# Nanobody variants against a cyclophilin-like domain

The target was a cyclophilin-like domain-containing protein from Gammaproteobacteria.

Target sequence: MKVNMKVNQQVYRIELSDTPAARAFAQTLPVTLKMDDLNRNEKFAELAQALPTREARAGTIHAGDIMLYGTQTLVVFYQTFSSDYRYTPLGKIVAPDGLEAGLGEGTAEVTFY

Starting nanobody, numbered sequentially along the chain: EVQLVESGGGLVQPGGSLTLSCAASGFTFSSYVMAWYRQAPGKKRELVAGISIGGDTIYMDSVKGRFTISRDNAKNSVYLQMNSLRAEDTAVYYCATGKYNNLELMPRADFWDLWGQGTLVTVSS

Co-folded model of the target and the binder:
């Protein structure tokens, strides 16, 4: 399943996983979120509703990965790093090159559709 | 200067009670989320309880029903009431503050912007 992420003038294609969480996220679209920056490796926002979860240890996170933390915290990663935290995978950005610059510093207004 | 100062730690018998206090200064306390973390010897620092700017709370499973976090914005203070203490509650307890109002991220130590120096709680006969 394919959806889009727009931030500023940039549009990114997302491939969503074929999972209950990803399908539930897709059903909330379109949505515009105020995404805050954490640790200069991820943007996050609280969703309006909890999604179904199937948490697993992340292991290696790659730039462009999109995951759910807890039940309703959407996370877009823009760095590649190792993590022991547990997430529910949602999908990935197809071509994440330049994603950090596209998202910008600090809080970003991000539209998923 | 932004500071968090914990107090109230000490030696207590199993089944006993303690109240920890954390006094904050140098920032607009009512606009920040607060938490208590603890670190036992040889273990990672872990969330005990967190409280949002609106007063919503989160607790680790092992302390639910025994510990209560509260805040008093007029006194720039956060408290941890600890009841029915057990030996496994022995740890250094840390107060923490963060700028983002998100309960689900509170268990992540990297969520927090500032930490206190800690206060030791020992539960022993």
């Amino acid at each position: 399943m394919k959806v889009n992420m727009k931030v500023n003038q940039q549009v990114y294609r997302i491939e969503l996983s074929d999972t209950p969480a990803a399908r539930a996220f897709a059903q909330t679209l379109p949505v515009t979120l105020k995404m805050d920056d954490l640790n200069r490796n991820e943007k996050f926002a609280e969703l309006a509703q909890a999604l179904p979860t199937r948490e697993a240890r992340a292991g290696t996170i790659h730039a462009g990965d999109i995951m759910l933390y807890g039940t309703q915290t959407l996370v877009v990663f823009y760095q590649t790093f190792s993590s022991d935290y547990r997430y529910t995978p949602l999908g990935k950005i197809v071509a994440p090159d330049g994603l950090e610059a596209g998202l910008g510093e600090g809080t970003a207004e991000v539209t998923f559709y | 200067e932004v500071q968090l100062v914990e107090s109230g730690g000490g030696l207590v018998q199993p089944g006993g009670s303690l109240t920890l206090s954390c006094a904050a200064s140098g920032f607009t306390f009512s606009s920040y989320v607060m938490a208590w973390y603890r670190q036992a010897p040889g273990k990672k620092r872990e969330l005990v309880a967190g409280i949002s700017i609106g007063g919503d709370t989160i607790y680790m499973d092992s302390v639910k029903g025994r510990f209560t976090i509260s805040r008093d914005n007029a006194k720039n203070s956060v408290y941890l009431q600890m009841n029915s203490l057990r030996a496994e509650d022995t740890a250094v307890y840390y107060c923490a503050t963060g700028k983002y109002n998100n309960l689900e991220l509170m268990p992540r130590a990297d969520f927090w912007d500032l930490w206190g120096q800690g206060t030791l709680v020992t539960v022993s006969s």

All structures and outcomes were computed predictions, and nothing was measured in a laboratory.

## R108T + A109D

The R108T + A109D candidate was compared with the starting design, the first incumbent, and its predicted binding was far worse. In the binder's CDR3, Arg108 had formed a salt bridge with target Glu42, lain against Tyr69 and Tyr85, and hydrogen-bonded to Tyr87. Binder Ala109 had only grazed target Tyr85. The candidate could not be placed reliably, perhaps because threonine lacks arginine's reach, though the added aspartate may also have mattered.

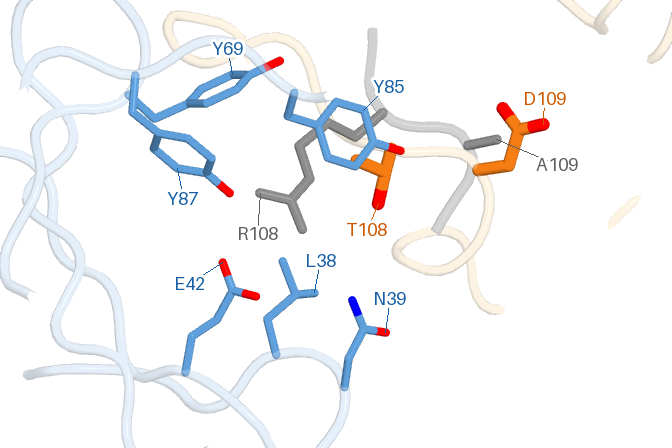
R108T + A109D on the incumbent's pose, with old side chains gray, new ones orange and target residues, including Glu42, Tyr69, Tyr85 and Tyr87, blue. In every panel, a dashed line is a polar contact in that particular model; only those that persist from model to model count as bonds in the text.

## L105D + F111P

Next to the incumbent, L105D + F111P was predicted to bind far worse. CDR3 Leu105 had nestled against target Phe44, Tyr69 and Thr73, while binder Phe111 had brushed target Leu38. No dependable complex emerged. Burying a carboxylate among aromatic rings is usually costly, and proline may also have distorted the loop.

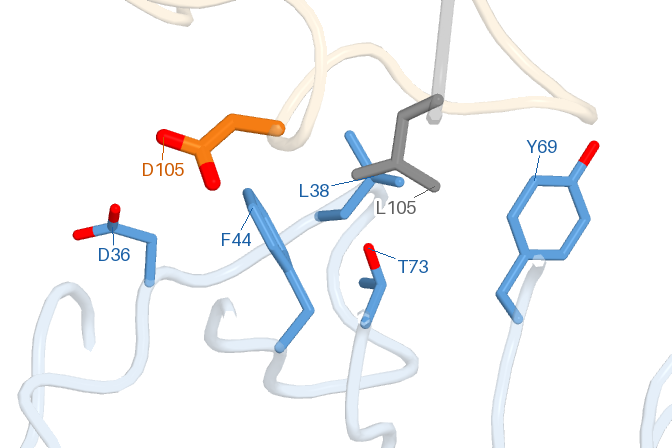
L105D overlaid on the incumbent's pose near target Phe44, Tyr69 and Thr73.

## N102W + E104L

With N102W + E104L, the nanobody was expected to bind much less tightly. CDR3 Glu104 had rested on target Gly70 and Thr71, hydrogen-bonding to the backbone of Thr71, Gln72 and Thr73 and to the threonine side chains. Binder Asn102 had also bonded to target Thr73. The new arrangement was uncertain, but leucine cannot accept hydrogen bonds as a carboxylate does, and tryptophan may have crowded the site.

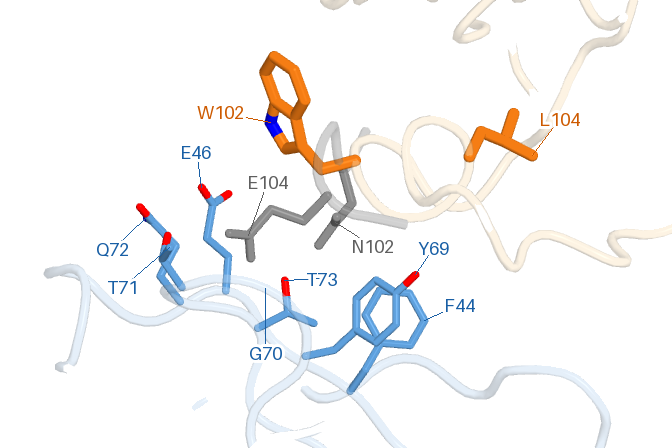
N102W + E104L on the incumbent's pose beside target Phe44 and Gly70 to Thr73.

## N102L + E104I

When N102L + E104I was weighed against the incumbent, its computed binding was far worse. Both CDR3 side chains became aliphatic, removing the groups that had hydrogen-bonded around target Thr73, and no convincing pose was found. Hydrophobic surface seemed a poor substitute at this polar patch.

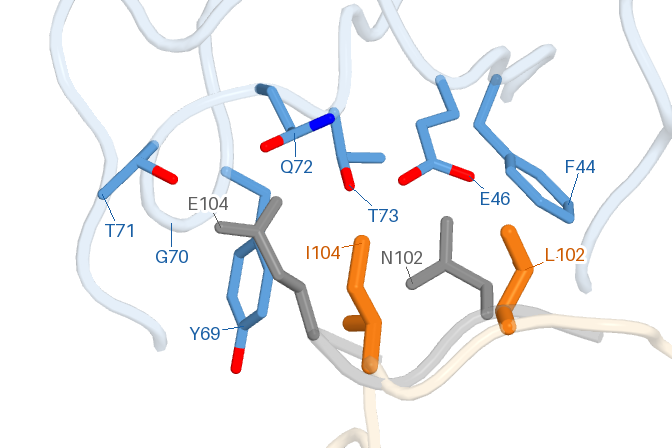
N102L + E104I on the incumbent's pose, with target Glu46 and Gly70 to Thr73.

## L105F + F111V

Relative to the incumbent, L105F + F111V was modelled as a far weaker binder. Both CDR3 positions stayed hydrophobic, yet the complex was poorly defined. Phenylalanine may not have fitted the space leucine occupied by target Phe44 and Tyr69. Alternatively, binder Phe111 may have supported the loop despite its marginal target contact.

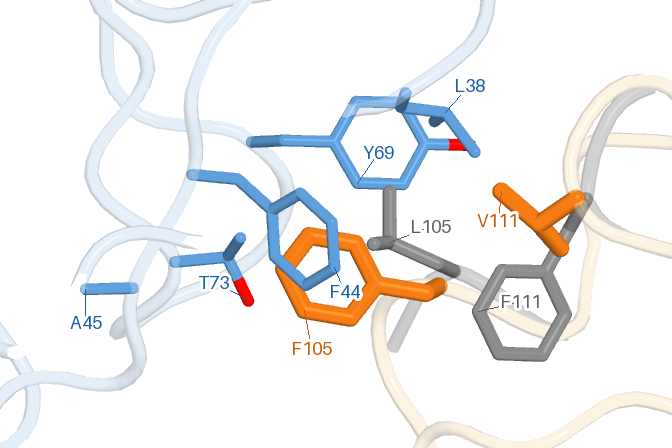
L105F + F111V superimposed on the incumbent near target Leu38, Phe44 and Tyr69.

## P107N + R108Y

With P107N + R108Y, expected binding fell sharply. CDR3 Pro107 had made no lasting target contact but may have stiffened the loop beside binder Arg108. Tyrosine can both pack and hydrogen-bond, though its rigid ring might not follow arginine's path among target Tyr69, Tyr85 and Tyr87. No trustworthy pose was available to test either idea.

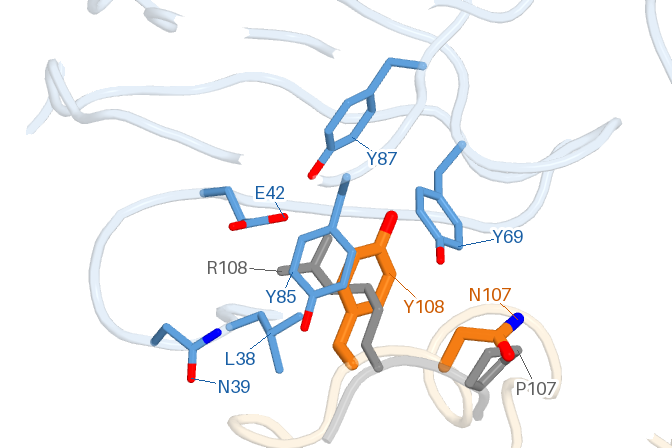
P107N + R108Y on the incumbent's pose, with target Glu42, Tyr69, Tyr85 and Tyr87.

## Y32G + E104A

The Y32G + E104A candidate was assessed against the incumbent, and its predicted binding was far poorer. It had no well-defined position on the target. Alanine removed the carboxylate that had held target Thr71 to Thr73, a plausible cause. Binder Tyr32, in CDR1, had no persistent target contact, but glycine there could have loosened the nanobody's own structure.

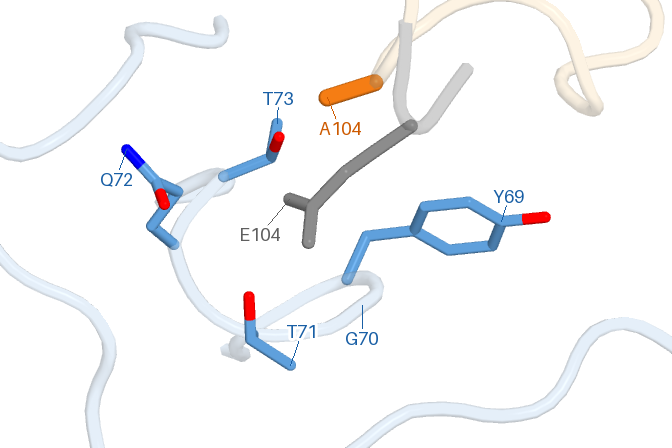
E104A overlaid on the incumbent's pose beside target Tyr69 to Thr73.

## D110Q + F111W

Beside the incumbent, D110Q + F111W was computed to bind far worse. CDR3 Asp110 had leaned on target Asn39 and hydrogen-bonded to it. Glutamine is longer and neutral, and tryptophan added bulk near target Leu38. Either might have upset the local fit, and the candidate could not be positioned with confidence.

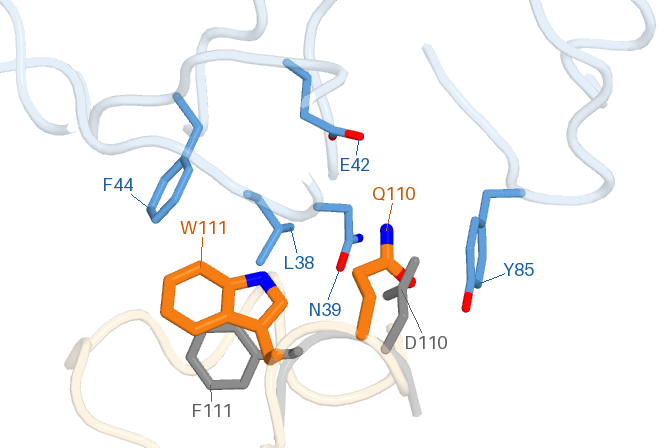
D110Q + F111W on the incumbent's pose near target Leu38, Asn39 and Tyr85.

## Y100Q + E104N

With Y100Q + E104N, the nanobody was expected to bind less tightly. In CDR3, Gln100 kept tyrosine's hydrogen bond to the target Asp37 backbone and its contact with Phe44, but lost the packing against Asp36. Binder Asn104 left the target's Gly70 to Thr73 segment and bonded to Glu46.

Binder Asn102 likewise switched its hydrogen bond from target Thr73 to Glu46 and settled against Phe44, while binder framework Lys44 gained a salt bridge with target Asp84. The new contacts apparently did not repay those surrendered.

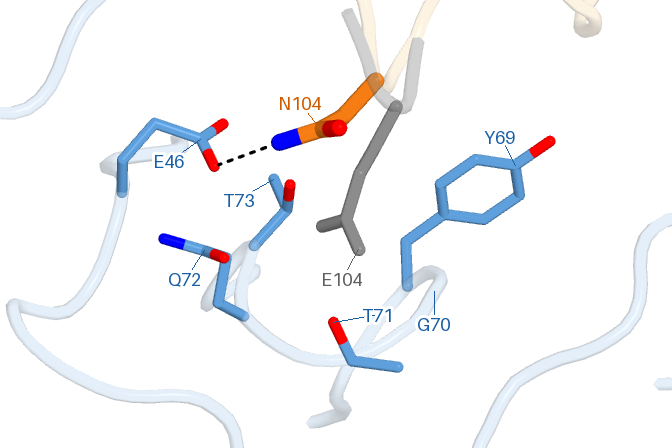
E104N with target Glu46 and Tyr69 to Thr73.

## N101T + A109S

Set against the incumbent, N101T + A109S was judged far worse in predicted binding. CDR3 Asn101 and Ala109 had only skimmed target Glu46 and Tyr85, respectively, yet the candidate had no reliable pose. Such faint contacts did not explain the loss.

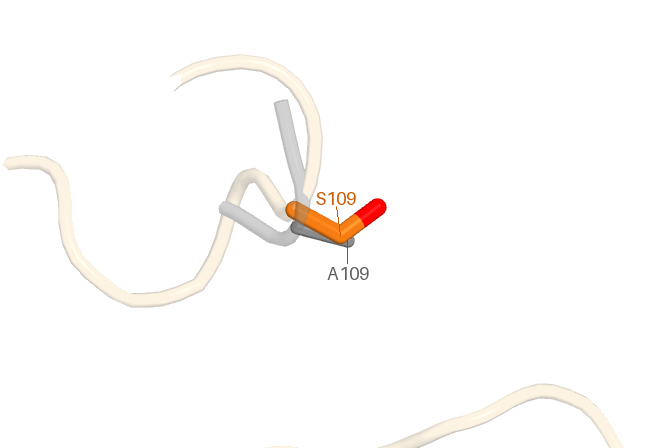
A109S on the incumbent's pose, with no target residue close enough to draw.

## I53T + D56R

Next to the incumbent, I53T + D56R was predicted to bind better, and it became the new incumbent. Neither CDR2 position touched the target consistently before or after, so direct contacts offered no explanation. Replacing a negative charge with a positive one might have suited the acidic residues of the target site, but that effect was not separated from I53T.

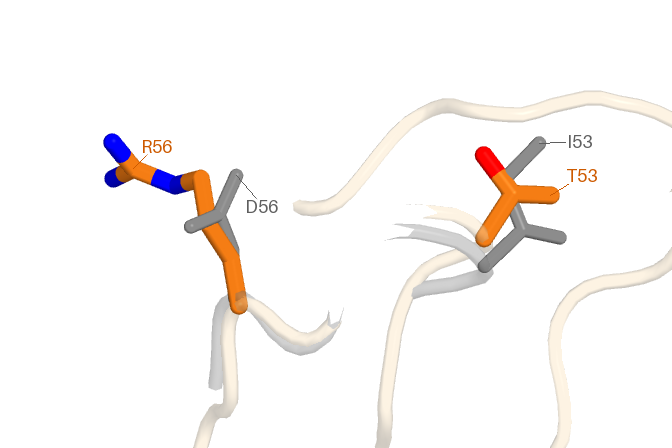
I53T + D56R, with no target residue near enough to show.

## N102A + E104A

With N102A + E104A added to the new incumbent, binding was expected to be much weaker. The alanines stripped CDR3 of polar groups that had engaged target Thr71 to Thr73, and the pose became uncertain. Since small replacements fared badly here just as bulky ones had, lost hydrogen bonding was a more consistent explanation than crowding.

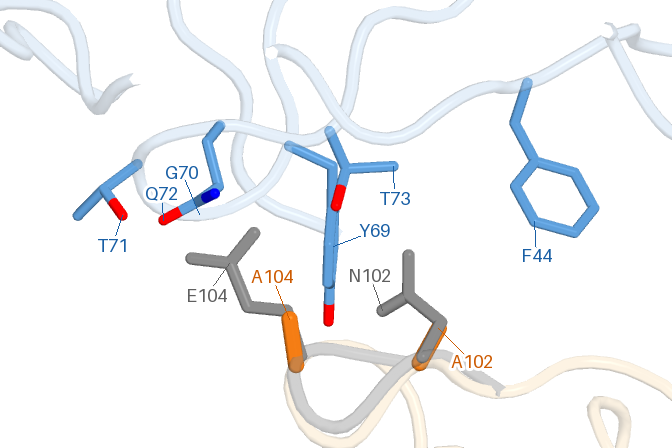
N102A + E104A on the incumbent's pose beside target Phe44 and Tyr69 to Thr73.

## E104S + R108S

The E104S + R108S candidate was compared with the incumbent, and its modelled binding was far worse. No credible complex formed. Serine is polar, but was probably too short to replace glutamate at the target's Thr71 loop or arginine among the target's tyrosines.

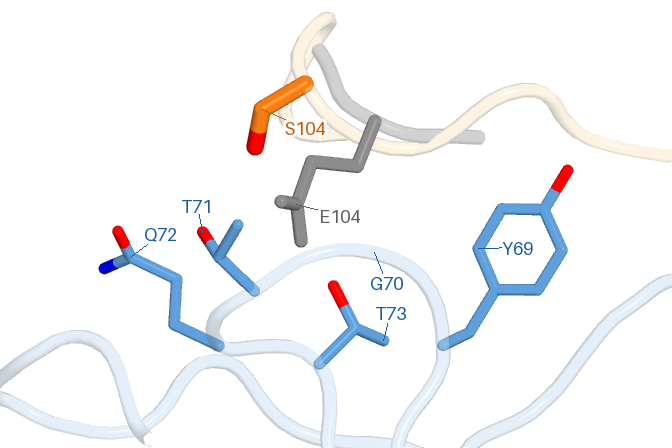
E104S superimposed on the incumbent near target Tyr69 to Thr73.

## Y100I + R108G

Relative to the incumbent, Y100I + R108G was predicted to bind far less well. Isoleucine replaced the flat ring that had lain against target Asp36 and Phe44, and glycine deleted the side chain that had reached target Tyr69, Tyr85 and Tyr87. The geometry was unresolved, but packing may have suffered at both CDR3 positions.

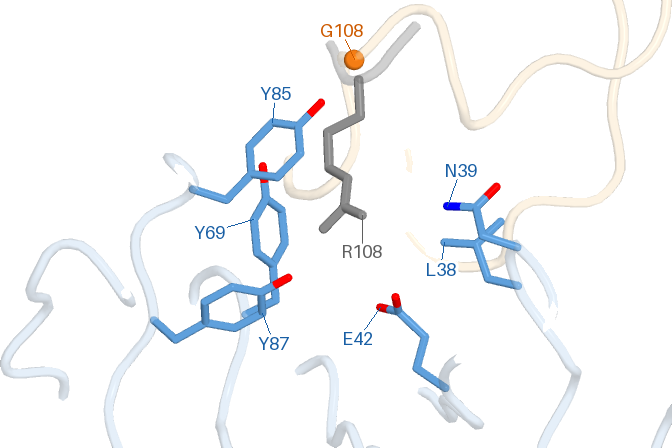
R108G on the incumbent's pose, with target Glu42, Tyr69, Tyr85 and Tyr87.

## R108S + D110I

With R108S + D110I, much looser binding was expected. Serine shortened the binder's reach toward target Tyr87, and the isoleucine side chain could not reproduce aspartate's hydrogen bond to target Asn39. Either loss may have contributed, although no firm pose showed how.

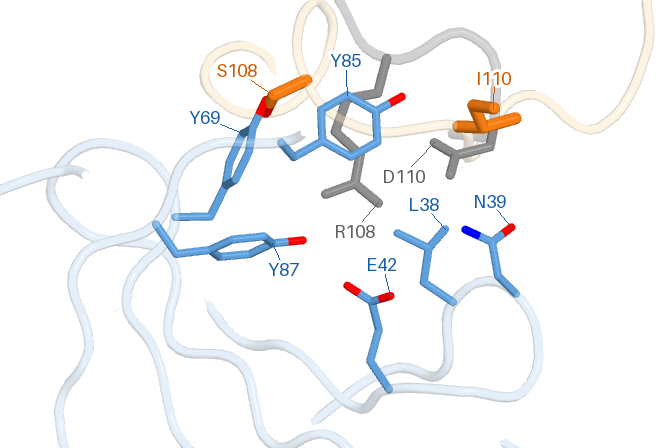
R108S + D110I on the incumbent's pose near target Asn39, Glu42, Tyr85 and Tyr87.

## N101S + A109P

When N101S + A109P was weighed against the incumbent, its predicted binding was better, and both mutations were carried forward with I53T + D56R. In CDR3, Ser101 gave up asparagine's faint contact with target Glu46. Binder Pro109 grazed target Tyr85, and binder Asp110 gained packing against the same ring.

Proline may have steadied a favorable loop shape, though its effect was not isolated. The gain came even as binder Tyr100 lost its hydrogen bond to the target Asp37 backbone and binder Arg108 lost its salt bridge with target Glu42, suggesting that neither interaction was essential.

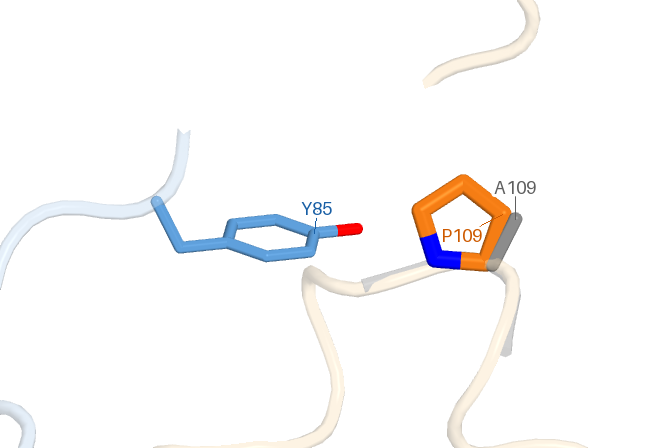
A109P beside target Tyr85.

## Y100E + E104K

Next to this incumbent, Y100E + E104K was computed to bind far worse. Its placement was unreliable, but both CDR3 charges looked mismatched. Glutamate would have faced target Asp36, another acid, while lysine could not accept the hydrogen bonds offered by target Thr71 to Thr73.

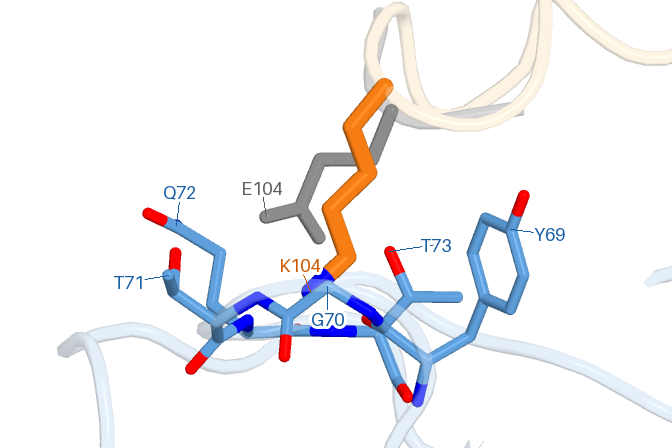
E104K overlaid on the incumbent's pose beside target Tyr69 to Thr73.

## S52T + P107H

With S52T + P107H, the nanobody was expected to bind less tightly. Neither position 52 in CDR2 nor 107 in CDR3 held a stable target contact before or after, and binder Leu105 even gained packing against target Thr73. The contacts left the decline unexplained, although losing proline's restraint was one possibility.

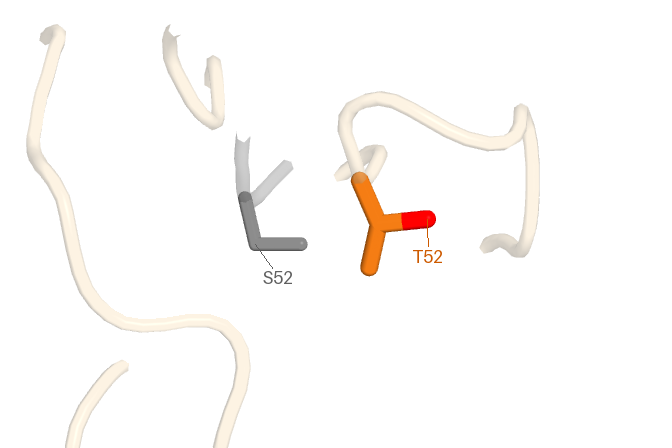
S52T, with no target residue within drawing distance.

## R56S + N102H

The R56S + N102H candidate was assessed against the incumbent, and its predicted binding was far worse. In the incumbent, CDR2 Arg56 now formed a salt bridge with target Glu46, while CDR3 Asn102 lay against target Phe44 and hydrogen-bonded to Thr73. Serine removed the charge, and histidine may have fitted poorly in asparagine's place. No secure pose emerged, and the effects could not be separated.

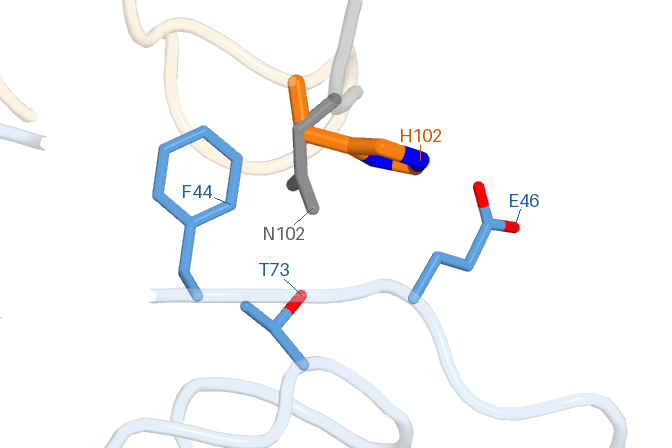
N102H on the incumbent's pose near target Phe44, Glu46 and Thr73.

## I53T + D56R + N101S + A109P

The highest-ranked design carried I53T + D56R + N101S + A109P. Its predicted binding was far better than that of the starting nanobody, and its interface was modelled with moderate confidence.

Final sequence: EVQLVESGGGLVQPGGSLTLSCAASGFTFSSYVMAWYRQAPGKKRELVAGISTGGRTIYMDSVKGRFTISRDNAKNSVYLQMNSLRAEDTAVYYCATGKYSNLELMPRPDFWDLWGQGTLVTVSS

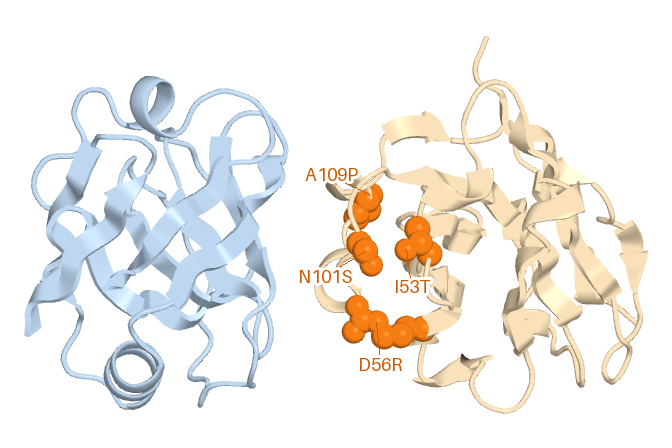
The whole final complex, with the target pale blue, the binder pale orange and the side chains of I53T + D56R + N101S + A109P as orange spheres.

## What the target asked of a binder

The predictions favored an interface carried mainly by CDR3, although mutations always came in pairs and each positional preference remained an inference. At the target's Gly70 to Thr73 segment, they favored a long hydrogen-bond acceptor, binder Glu104, supported by the compact amide of binder Asn102. Around target Phe44 they favored close packing, from the aromatic ring of binder Tyr100 and the medium-sized aliphatic side chain of binder Leu105.

Target Tyr69, Tyr85 and Tyr87 suited the length and hydrogen bonding of binder Arg108, even without its salt bridge. The short carboxylate of binder Asp110 matched target Asn39, and the positive charge of CDR2 Arg56 complemented target Glu46. Binder prolines at 107 and 109 may have helped to hold the loop in shape.

The predictions argued against shortening binder Glu104, making it hydrophobic or reversing its charge, and against trading Arg108 for a small or aromatic residue. Candidates that replaced binder Tyr100, Asn102 or Asp110, or put an acid or a ring at 105, also fared poorly. The favored designs kept these central side chains and varied their surroundings, though some peripheral mutations were costly too.